# Reading Mutations at an Antibody Interface: DUF6881 Domain-Containing Protein

The target is a DUF6881 domain-containing protein from Paenibacillaceae.

Target sequence: MEYLRCKWIHDLVNEPTIIILEIDENRFETRKIEIFRDGKFGIAAPNLEYMNTRLGEVPLPEMEEIARDEQFKVQIISSQEFNEIWRDKIQLFIRFLKD

Starting design, an antibody Fv with VH and VL each numbered sequentially from its own first residue: VH: QVQLVQSGAEVKKPGASVKVSCKASGYIFTSYYINWVRQAPGQGLEWMGWIAPNSGGTNYAQKVQGRVTMTADTSTSTAYMDLRSLRSDDTAVYYCARSLSPVFTRRSNGLDVWGQGTTVTVSS VL: DIVMTQTPLSLSVTPGQPASISCKSSQSLVDSFGDTYLYWYLQKPGQPPQLLIYEGSNRFSGVPDRFSGSGSGTDFTLKISRVEAEDVGIYYCMQDLQYPYTFGQGTKVEIK

Predicted complex (target, then binder):
């Protein structure tokens, strides 16, 4: 498993500005967190989609390829960093389901 | 400047194949889907499918499934659409178009940049 | 497949007057989170389509503010507040909620 954080610099409405990814050894997304400009978030995992965040249908390009585009700022993060954010978002999602 | 430039017009007989090229420039080719959309004379737009150039992953409209192959050459930033077993109702202008969002964000397939189109005429 | 139905199929507009184009889908294009899977394109004579409105109501970069998209559920509208000569062409709505992506049949806008 590899963990990436990507900042996406753009002027689009309703598209995420931060994308946080867990990818497997074949570079398929297995968990995803998207942060939107207004502070809302989406999450995805197998059989889970919230706020229309979806796992990608294709392998992720290499980090160096993504980073060649100045609109993307990409860094490797630890599994601990990812899981802390994921835990916080999943708890908020569970509360949303009860409301 | 983001740009998609397509190959020239083609005239084919029924049963033949056609391969249309779409050369991308001004952006990172491997980060975005390339869609193919066709337009028969005097008709509307019909989505044919997309390719993710980095992996070669594809999704084809069922109407053309089995007759279409979409490929990409990342070294030349060029996408290709190969349509086989041509019929007269395949006569159309074929467009390539880039997705609005990269392959690793929320899936959005607004088509923000279009090639100029390639006319394919299939006649006996 | 999601069927997209546009009305009218053609309209002639006096320059400077408003125009309105309807697009109806065979199922909702707005999900339970409020996101809209609808797009508007203009195809000017002899040109490829160009994106006008993304995700229901957002003007794409460089699109004049006389264009506006609205609607919810299955019913969507593109409005042109003051039609200009450069607005002539065929307008298409499109959905990307599910495969295959589908377009409306088009609305031809002409100057009268």
């Amino acid at each position: 498993m590899e963990y990436l954080r990507c900042k996406w610099i753009h002027d689009l409405v309703n598209e995420p500005t931060i994308i946080i990814l867990e990818i497997d050894e074949n570079r398929f997304e297995t968990r995803k967190i998207e942060i939107f400009r207004d502070g809302k978030f989406g999450i995805a995992a197998p059989n889970l989609e919230y706020m229309n965040t979806r796992l990608g249908e294709v392998p992720l390009p290499e980090m160096e390829e993504i980073a060649r585009d100045e609109q993307f700022k990409v860094q490797i993060i630890s599994s601990q960093e990812f899981n802390e954010i994921w835990r916080d978002k999943i708890q908020l999602f569970i509360r949303f389901l009860k409301d | 400047q983001v740009q998609l430039v397509q190959s020239g017009a083609e005239v084919k007989k029924p049963g033949a194949s056609v391969k249309v090229s779409c050369k991308a420039s001004g952006y990172i080719f491997t980060s975005y889907y390339i869609n193919w959309v066709r337009q028969a004379p005097g008709q509307g737009l019909e989505w044919m499918g997309w390719i993710a150039p980095n992996s070669g992953g594809t999704n084809y409209a069922q109407k053309v499934q089995g007759r279409v192959t979409m490929t990409a050459d990342t070294s030349t930033s060029t996408a290709y659409m190969d349509l086989r077993s041509l019929r007269s109702d395949d006569t159309a202008v074929y467009y390539c178009a880039r997705s609005l969002s990269p392959v690793f964000t929320r899936r959005s397939n607004g088509l923000d940049v279009w090639g100029q189109g390639t006319t394919v005429t299939v006649s006996s | 497949d999601i069927v997209m139905t546009q009305t009218p199929l053609s309209l002639s507009v006096t320059p400077g007057q408003p125009a309105s184009i309807s697009c109806k889908s065979s199922q909702s294009l707005v999900d339970s989170f409020g996101d809209t899977y609808l797009y508007w394109y203009l195809q000017k004579p002899g040109q490829p389509p160009q994106l006008l409105i993304y995700e229901g109501s957002n003007r794409f970069s460089g699109v004049p503010d006389r264009f506006s998209g609205s609607g919810s559920g299955t019913d969507f509208t593109l409005k042109i507040s003051r039609v200009e000569a450069e607005d002539v062409g065929i307008y298409y709505c499109m959905q990307d909620l599910q495969y295959p992506y589908t377009f409306g049949q088009g609305t031809k806008v002409e100057i009268k």

Every structure and every binding outcome described here comes from computation; none has been measured in an experiment.

## 1. VH R106N

Problem: R106 sits in CDR-H3 of the starting design, which is the first current lead. What happens when this long, positively charged side chain becomes a short, neutral asparagine?

Solution: Predicted affinity stays about the same, so the current lead is unchanged. In the lead, the R106 side chain hydrogen-bonds to the backbone of target N14 and lies against target F36 and N52, while its own backbone bonds to target E34. N106 gives these up, bonding instead to the backbone of target L55 and resting on G56. The neighboring VH R107 takes over some of the lost work: it now reaches the backbones of target N14 and M51 and covers F36. That substitution of one arginine for another probably explains the level result.

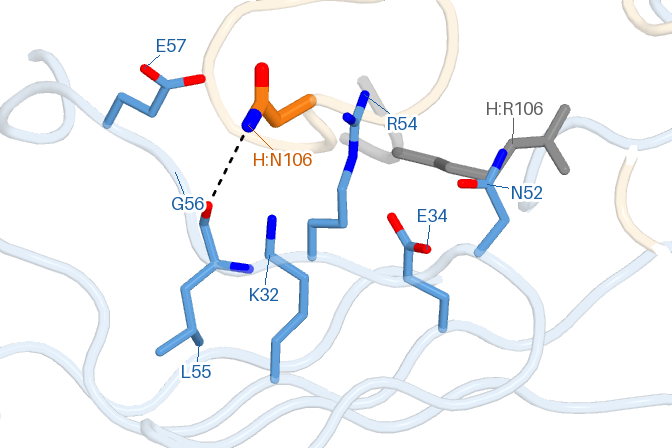
Close-up of VH R106N, with the old side chain in gray, the new one in orange and target residues including E34, N52, L55 and G56 in blue. Throughout, dashed lines are the polar contacts of just the one model drawn; some don't hold up in repeat predictions, and the text doesn't count them.

## 2. VL Y99W

Problem: Y99 sits in CDR-L3. Can tryptophan, a larger aromatic without tyrosine's hydroxyl, take its place?

Solution: The mutation is predicted to weaken binding by a wide margin, and the current lead stands. Y99 both hydrogen-bonds to target E57 and lies against it. W99 keeps the surface contact but loses the hydrogen bond, and VH W50 also moves off E57. The likely reason is polarity: E57 is a charged residue, and it appears better served by a hydroxyl than by extra aromatic bulk.

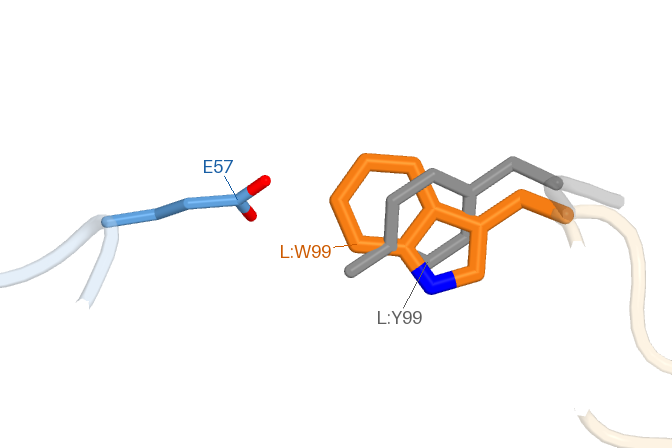
Close-up of VL Y99W beside target E57.

## 3. VH Y33F, VH G57N and VL Y37D

Problem: Three mutations arrive together. Y33F removes a hydroxyl in CDR-H1, G57N adds a polar side chain in CDR-H2, and Y37D swaps an aromatic for a negative charge in CDR-L1. How does the set compare with the current lead?

Solution: The triple mutant is expected to bind about as well as the lead, which stays in place. F33 still rests on target V58, and N57 now joins it there. D37 keeps the hydrogen bond to target N52 and forms a salt bridge with R54, a sensible pairing of opposite charges. Elsewhere, VH R106 loses its bonds to target N14 and E34 but gains a salt bridge with E57, and comes close to the like-charged R54. Gains and losses seem to offset, though the three mutations can't be judged separately.

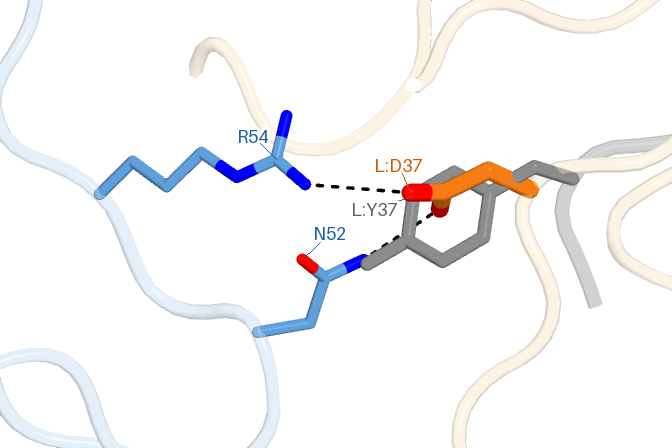
Close-up of VL Y37D with target N52 and R54.

## 4. VL F33Y and VL Y37F

Problem: Both positions are in CDR-L1, and the two mutations trade a hydroxyl in opposite directions: F33 gains one and Y37 loses one. Where does that leave the design?

Solution: The pair is predicted to strengthen binding, and it becomes the current lead. Y33 covers the same target residues as F33 did, namely Y50, M51 and F96. F37 loses the hydrogen bonds that Y37 made to target N52 and R54 and keeps only slight contact with them. The one gain elsewhere is VH I28 resting against target E65. These contacts don't explain the improvement, and neither mutation can be given the credit alone.

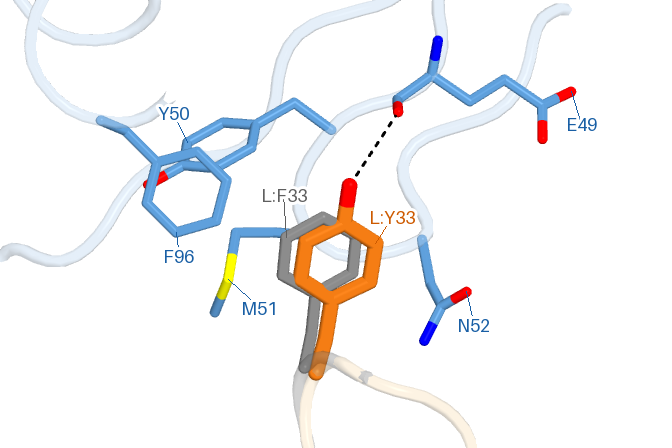
Close-up of VL F33Y with target E49, Y50, M51, N52 and F96.

## 5. VH A52I and VH T105W

Problem: A52 is in CDR-H2 and T105 in CDR-H3. Both are small, and both now become much larger and more hydrophobic. Does the interface have room?

Solution: Predicted affinity decreases sharply, and the lead from step 4 is kept. In that lead, A52 rests on target V58, while T105 touches W8 and I19 and makes a backbone hydrogen bond to K32. For the double mutant, the model finds no binding arrangement it can trust, so there are no new contacts to read. Size is a reasonable suspect, since both side chains grow in places already close to the target, but the pair doesn't show which one does the harm.

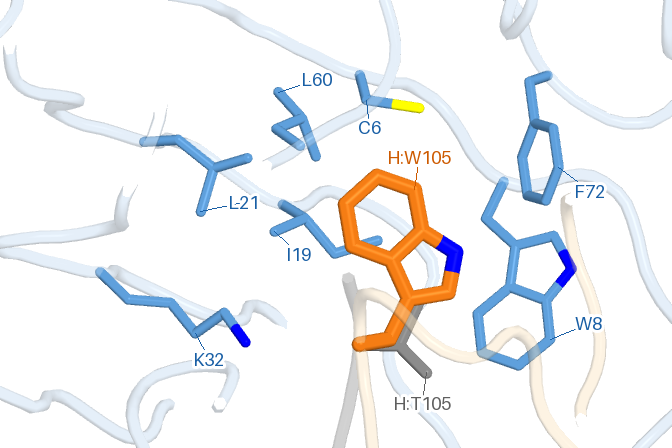
Close-up of VH T105W with target residues including W8, I19, K32 and F72.

## 6. VH G57N and VH F104D

Problem: G57N returns in CDR-H2, this time with F104D, which puts a negative charge in place of an aromatic ring in CDR-H3. What does the combination do?

Solution: It is expected to be a much weaker binder, and the lead does not change. F104 lies against target L60, I66 and F72, a hydrophobic patch, and its backbone bonds to K32. The variant has no reliably placed interface to compare. A charged aspartate is poorly suited to a greasy surface, which is the likeliest source of the loss. G57N was also part of the level result in step 3, but this pair is never split, so the inference remains open.

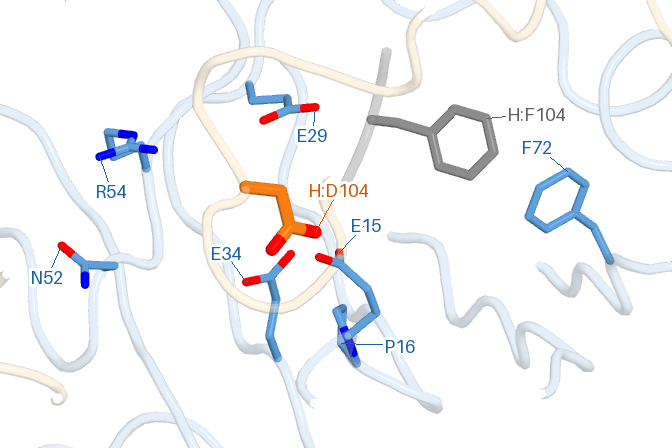
Close-up of VH F104D, the variant laid onto the earlier design's pose, with target residues including E34, N52, R54 and F72.

## 7. VH A52S

Problem: Position 52 in CDR-H2 is tried again, now with serine, which is only slightly larger than alanine and carries a hydroxyl. Does this change matter?

Solution: Binding is predicted to be essentially unchanged, so the lead remains as it was. S52 stays against target V58, just as A52 does. VH Y33 gains contact with the same valine, while VH I28 loses its contact with target E65. Serine is probably small enough to occupy alanine's place without disturbing it.

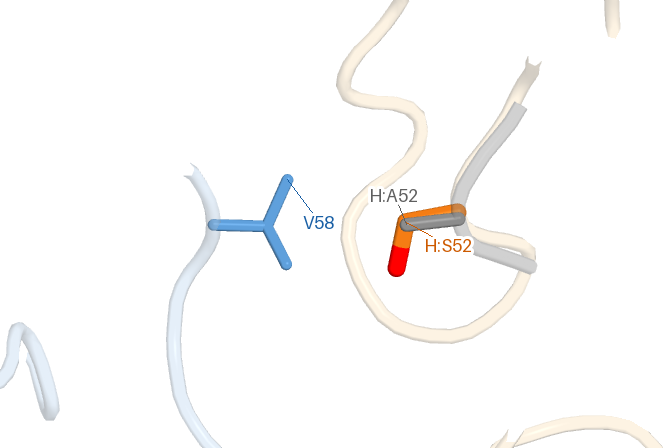
Close-up of VH A52S beside target V58.

## 8. VH I28T

Problem: I28 lies in CDR-H1. What follows from replacing its hydrophobic side chain with the smaller, more polar threonine?

Solution: No clear shift in predicted affinity appears, and the current lead holds. I28 rests on target E65, R68 and D69, whereas T28 only grazes them. All three target residues are charged, so a hydrophobic side chain probably earns little there, and losing its contact costs little.

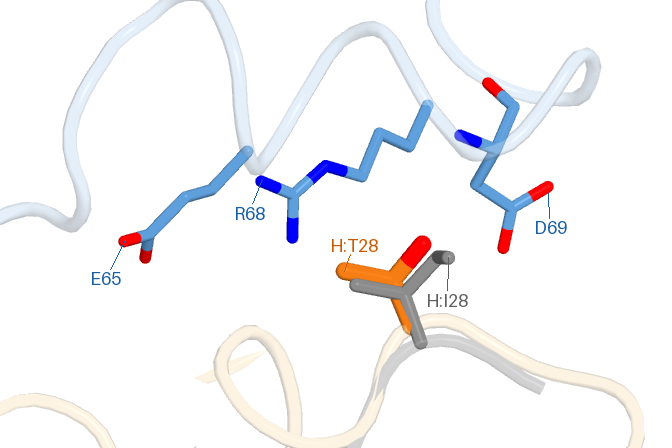
Close-up of VH I28T with target E65, R68 and D69.

## 9. VH Y32P

Problem: Y32, also in CDR-H1, becomes proline, which has neither an aromatic ring nor a hydroxyl. Can the loop do without them?

Solution: This variant is predicted to bind far more weakly, leaving the lead in place. Y32 hydrogen-bonds to target Q71; P32 makes no lasting contact with the target at all. VH I28 also leaves E65. Two contacts appear elsewhere, a side-chain bond from VH N54 to the backbone of target P59 and VH F104 touching C6, but they don't make up the difference. The lost polar contact with Q71 is a plausible part of the cause.

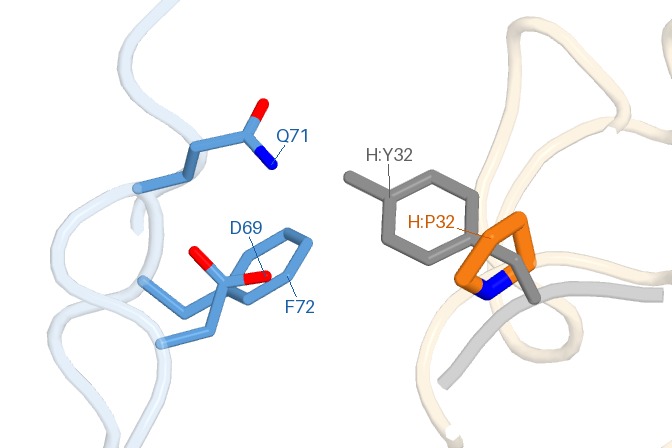
Close-up of VH Y32P with target D69, Q71 and F72.

## 10. VH Y32D, VH N54F and VL D31R

Problem: Three loops change at once. Y32D brings a negative charge to CDR-H1, N54F brings an aromatic to CDR-H2, and D31R reverses the charge in CDR-L1. How does the design respond?

Solution: Predicted affinity falls heavily, and the lead is retained. The lead's Y32 bonds to target Q71, N54 rests on P61, and D31 bonds to N52. With all three replaced, the model no longer settles on a dependable pose, so the fate of each contact is unknown. Changes in charge and polarity at three contact points may add up, but this trial can't divide the blame.

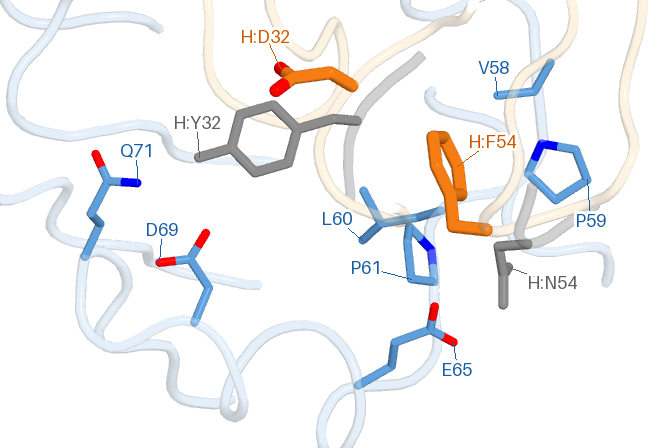
Close-up of VH N54F and VH Y32D with target residues including P61, E65 and Q71.

## 11. VH V103I

Problem: V103 in CDR-H3 becomes isoleucine, which is hydrophobic too and slightly larger. Is the extra bulk noticed?

Solution: The outcome is level: predicted affinity neither rises nor falls meaningfully, and the lead is unaltered. Both side chains rest on target V58 and P61, and no other contact changes. The likely reason is that the swap preserves the hydrophobic character these two target residues already meet.

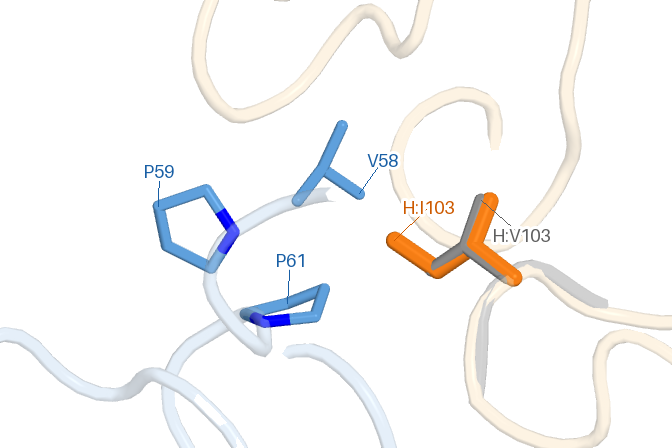
Close-up of VH V103I with target V58, P59 and P61.

## 12. VH I28T, VH A52S and VH V103I

Problem: The mutations from steps 7, 8 and 11 are now combined in one design. Do they behave together as they do apart?

Solution: Together they are predicted to bind more tightly than the current lead, and all three are carried forward. T28 again only skims target E65, R68 and D69, while S52 stays on V58 and I103 stays on V58 and P61. Around them, VH Y33 also settles on V58, and the N54 side chain bonds to the backbone of P59. These additions may contribute to the gain. Since each mutation alone was level, the improvement belongs to the combination.

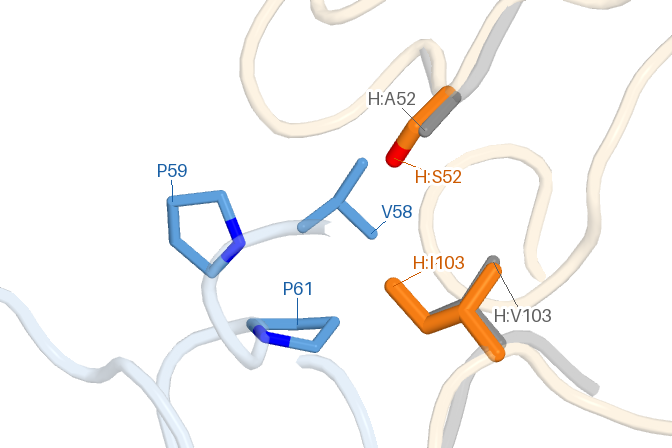
Close-up of VH V103I and VH A52S with target V58, P59 and P61.

## 13. VH I103W, VH R106Y and VH R107W

Problem: Three CDR-H3 positions all become large aromatics, and two of them give up a positive charge. Does the loop accept that much new bulk?

Solution: The triple mutant is expected to be a far weaker binder, so the lead from step 12 stays. There, I103 rests on target V58 and P61, while R106 and R107 have no lasting contact. The variant's pose is too uncertain to interpret. Crowding from so much added size is a fair guess, but the mutations are not tested individually here.

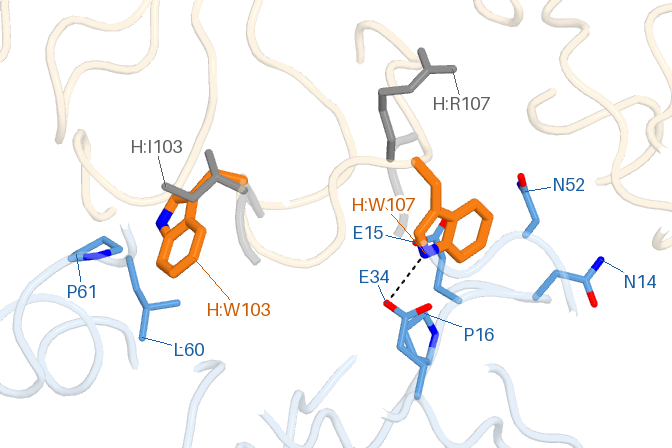
Close-up of VH R107W and VH I103W with target residues including E15, E34, L60 and P61.

## 14. VH F104Y

Problem: Position 104 in CDR-H3 is revisited with a much gentler mutation. Tyrosine keeps the aromatic ring and adds a hydroxyl. Is that addition welcome?

Solution: It is predicted to weaken binding, and the lead is not replaced. Y104 keeps F104's contacts with target L60, I66 and F72, along with the backbone bond to K32, and even adds I19. VH R106 now lies against R54, but VH Y32 loses its hydrogen bond to Q71. The probable cost is placing a polar hydroxyl among hydrophobic target residues.

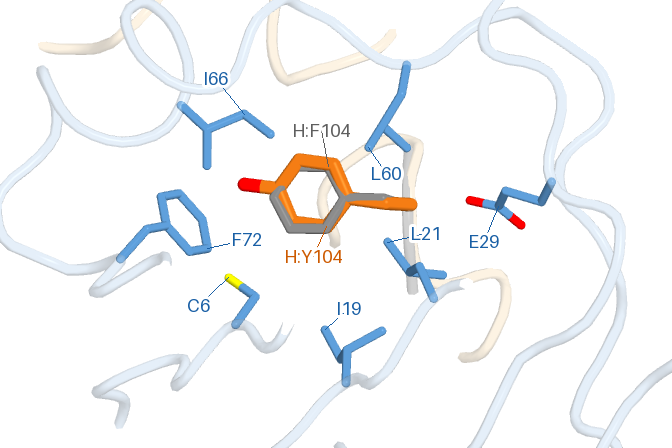
Close-up of VH F104Y with target residues including I19, L60, I66 and F72.

## 15. VH R107D and VL E55N

Problem: R107D reverses a charge in CDR-H3, while E55N removes a negative charge in CDR-L2. What is the net effect?

Solution: Predicted affinity drops by a large amount, and the lead stands. D107 makes a backbone hydrogen bond to target E15, a contact R107 lacks. N55 loses E55's bond to target N14, though it also relieves the crowding of like charges between E55 and E15. Farther away, VH Y32 lets go of Q71 and F104 loses its backbone bond to K32. A new negative charge near E15 may be unfavorable, but the two mutations remain entangled.

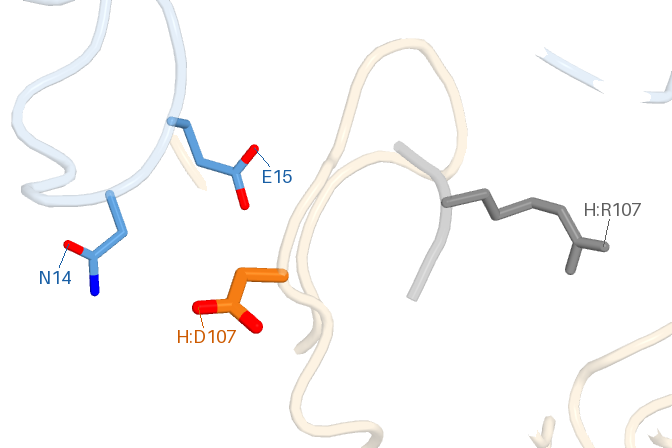
Close-up of VH R107D, the old binder laid onto the new pose, with target N14 and E15.

## 16. VL Y99G

Problem: Step 2 enlarged Y99 in CDR-L3. Here glycine removes the side chain altogether. How much does the design depend on it?

Solution: The variant is predicted to bind more weakly, and the current lead is kept. G99 loses both the hydrogen bond to target E57 and the contact with its surface. VH W50 leaves E57 as well, and VL D35 moves off N52. A new side-chain bond from VH T28 to the backbone of D69 doesn't compensate. With no side chain, glycine can offer E57 neither a hydroxyl nor a ring, which fits the loss.

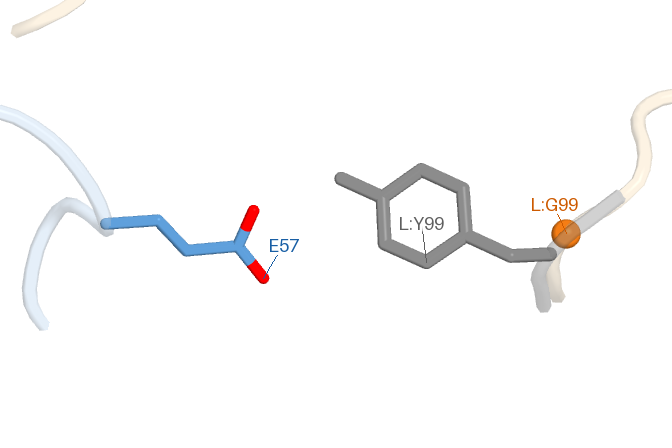
Close-up of VL Y99G beside target E57.

## 17. VL Y54F

Problem: Y54 is a framework residue next to CDR-L2. Phenylalanine keeps its ring and drops only the hydroxyl. Does so small a deletion register?

Solution: Yes; this is expected to be a weaker binder, and the lead remains. Y54 rests on target L12 and V13, and its side chain hydrogen-bonds to the backbone of V13. F54 keeps only L12. VH T105 also loses contact with P16. The missing hydroxyl, and the polar contact it allows, is the simplest explanation.

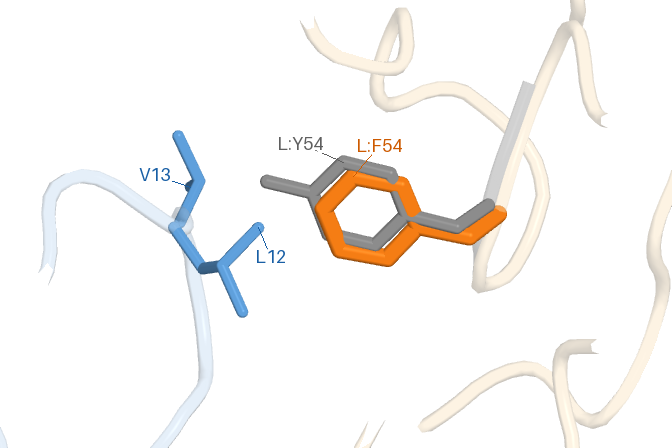
Close-up of VL Y54F with target L12 and V13.

## 18. VH S31V

Problem: S31 sits in CDR-H1, between two positions already examined in steps 8 and 9 and their neighbors. What does a hydrophobic valine do in place of this small polar residue?

Solution: The mutation is predicted to strengthen binding, and it becomes the current lead. S31 only brushes target P61 and I66, whereas V31 sits firmly against I66 and F72. VH F104 also gains contact with C6. Matching a hydrophobic side chain to hydrophobic target residues likely accounts for the gain.

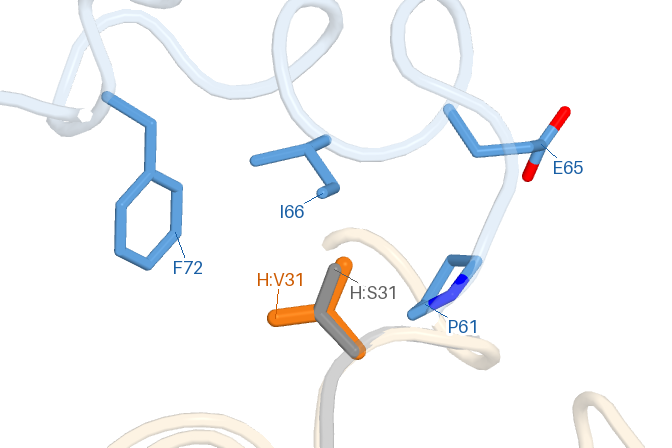
Close-up of VH S31V with target P61, E65, I66 and F72.

## The best design

The lead after step 18 is the best design overall, and it is predicted to bind far more tightly than the starting design. It carries I28T, S31V, A52S and V103I in VH, and F33Y and Y37F in VL.

Final design, VH and VL: VH: QVQLVQSGAEVKKPGASVKVSCKASGYTFTVYYINWVRQAPGQGLEWMGWISPNSGGTNYAQKVQGRVTMTADTSTSTAYMDLRSLRSDDTAVYYCARSLSPIFTRRSNGLDVWGQGTTVTVSS VL: DIVMTQTPLSLSVTPGQPASISCKSSQSLVDSYGDTFLYWYLQKPGQPPQLLIYEGSNRFSGVPDRFSGSGSGTDFTLKISRVEAEDVGIYYCMQDLQYPYTFGQGTKVEIK

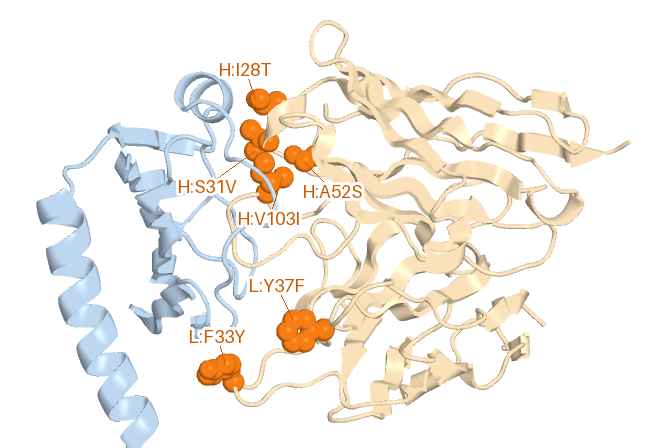
The whole final complex, with the target in pale blue, the binder in pale orange and the side chains that differ from the start as orange spheres.

## What this target wants from a binder

The predictions favor a hydrophobic center built by VH. Position 104 wants phenylalanine against target L60, I66 and F72: tyrosine is weaker there, and aspartate appears only in a failed pair. Position 31 favors valine over serine beside the same patch. Position 103 accepts valine or isoleucine against V58 and P61, while tryptophan fails there only in company. At position 52, alanine and serine both suit V58; isoleucine is doubtful, having been tried only alongside T105W.

Around that center, tyrosines supply polar contacts. VL Y99 serves target E57, and both tryptophan and glycine are predicted to be worse. VL Y54 needs its hydroxyl for the backbone of V13. VH Y32 reaches Q71, and proline is a poor replacement.

Other positions are more forgiving. VH 28 tolerates threonine, and VH R106N is level in the starting design. VL 37 appears as tyrosine, phenylalanine or aspartate in designs that hold up, though its replacements were tested only in combinations.

The predictions therefore advise against putting charge or extra polarity into the hydrophobic center, removing the hydroxyls that meet E57 and V13, or adding several bulky side chains to CDR-H3 at once. They also suggest testing combinations, since mutations that look neutral alone can be predicted to help together.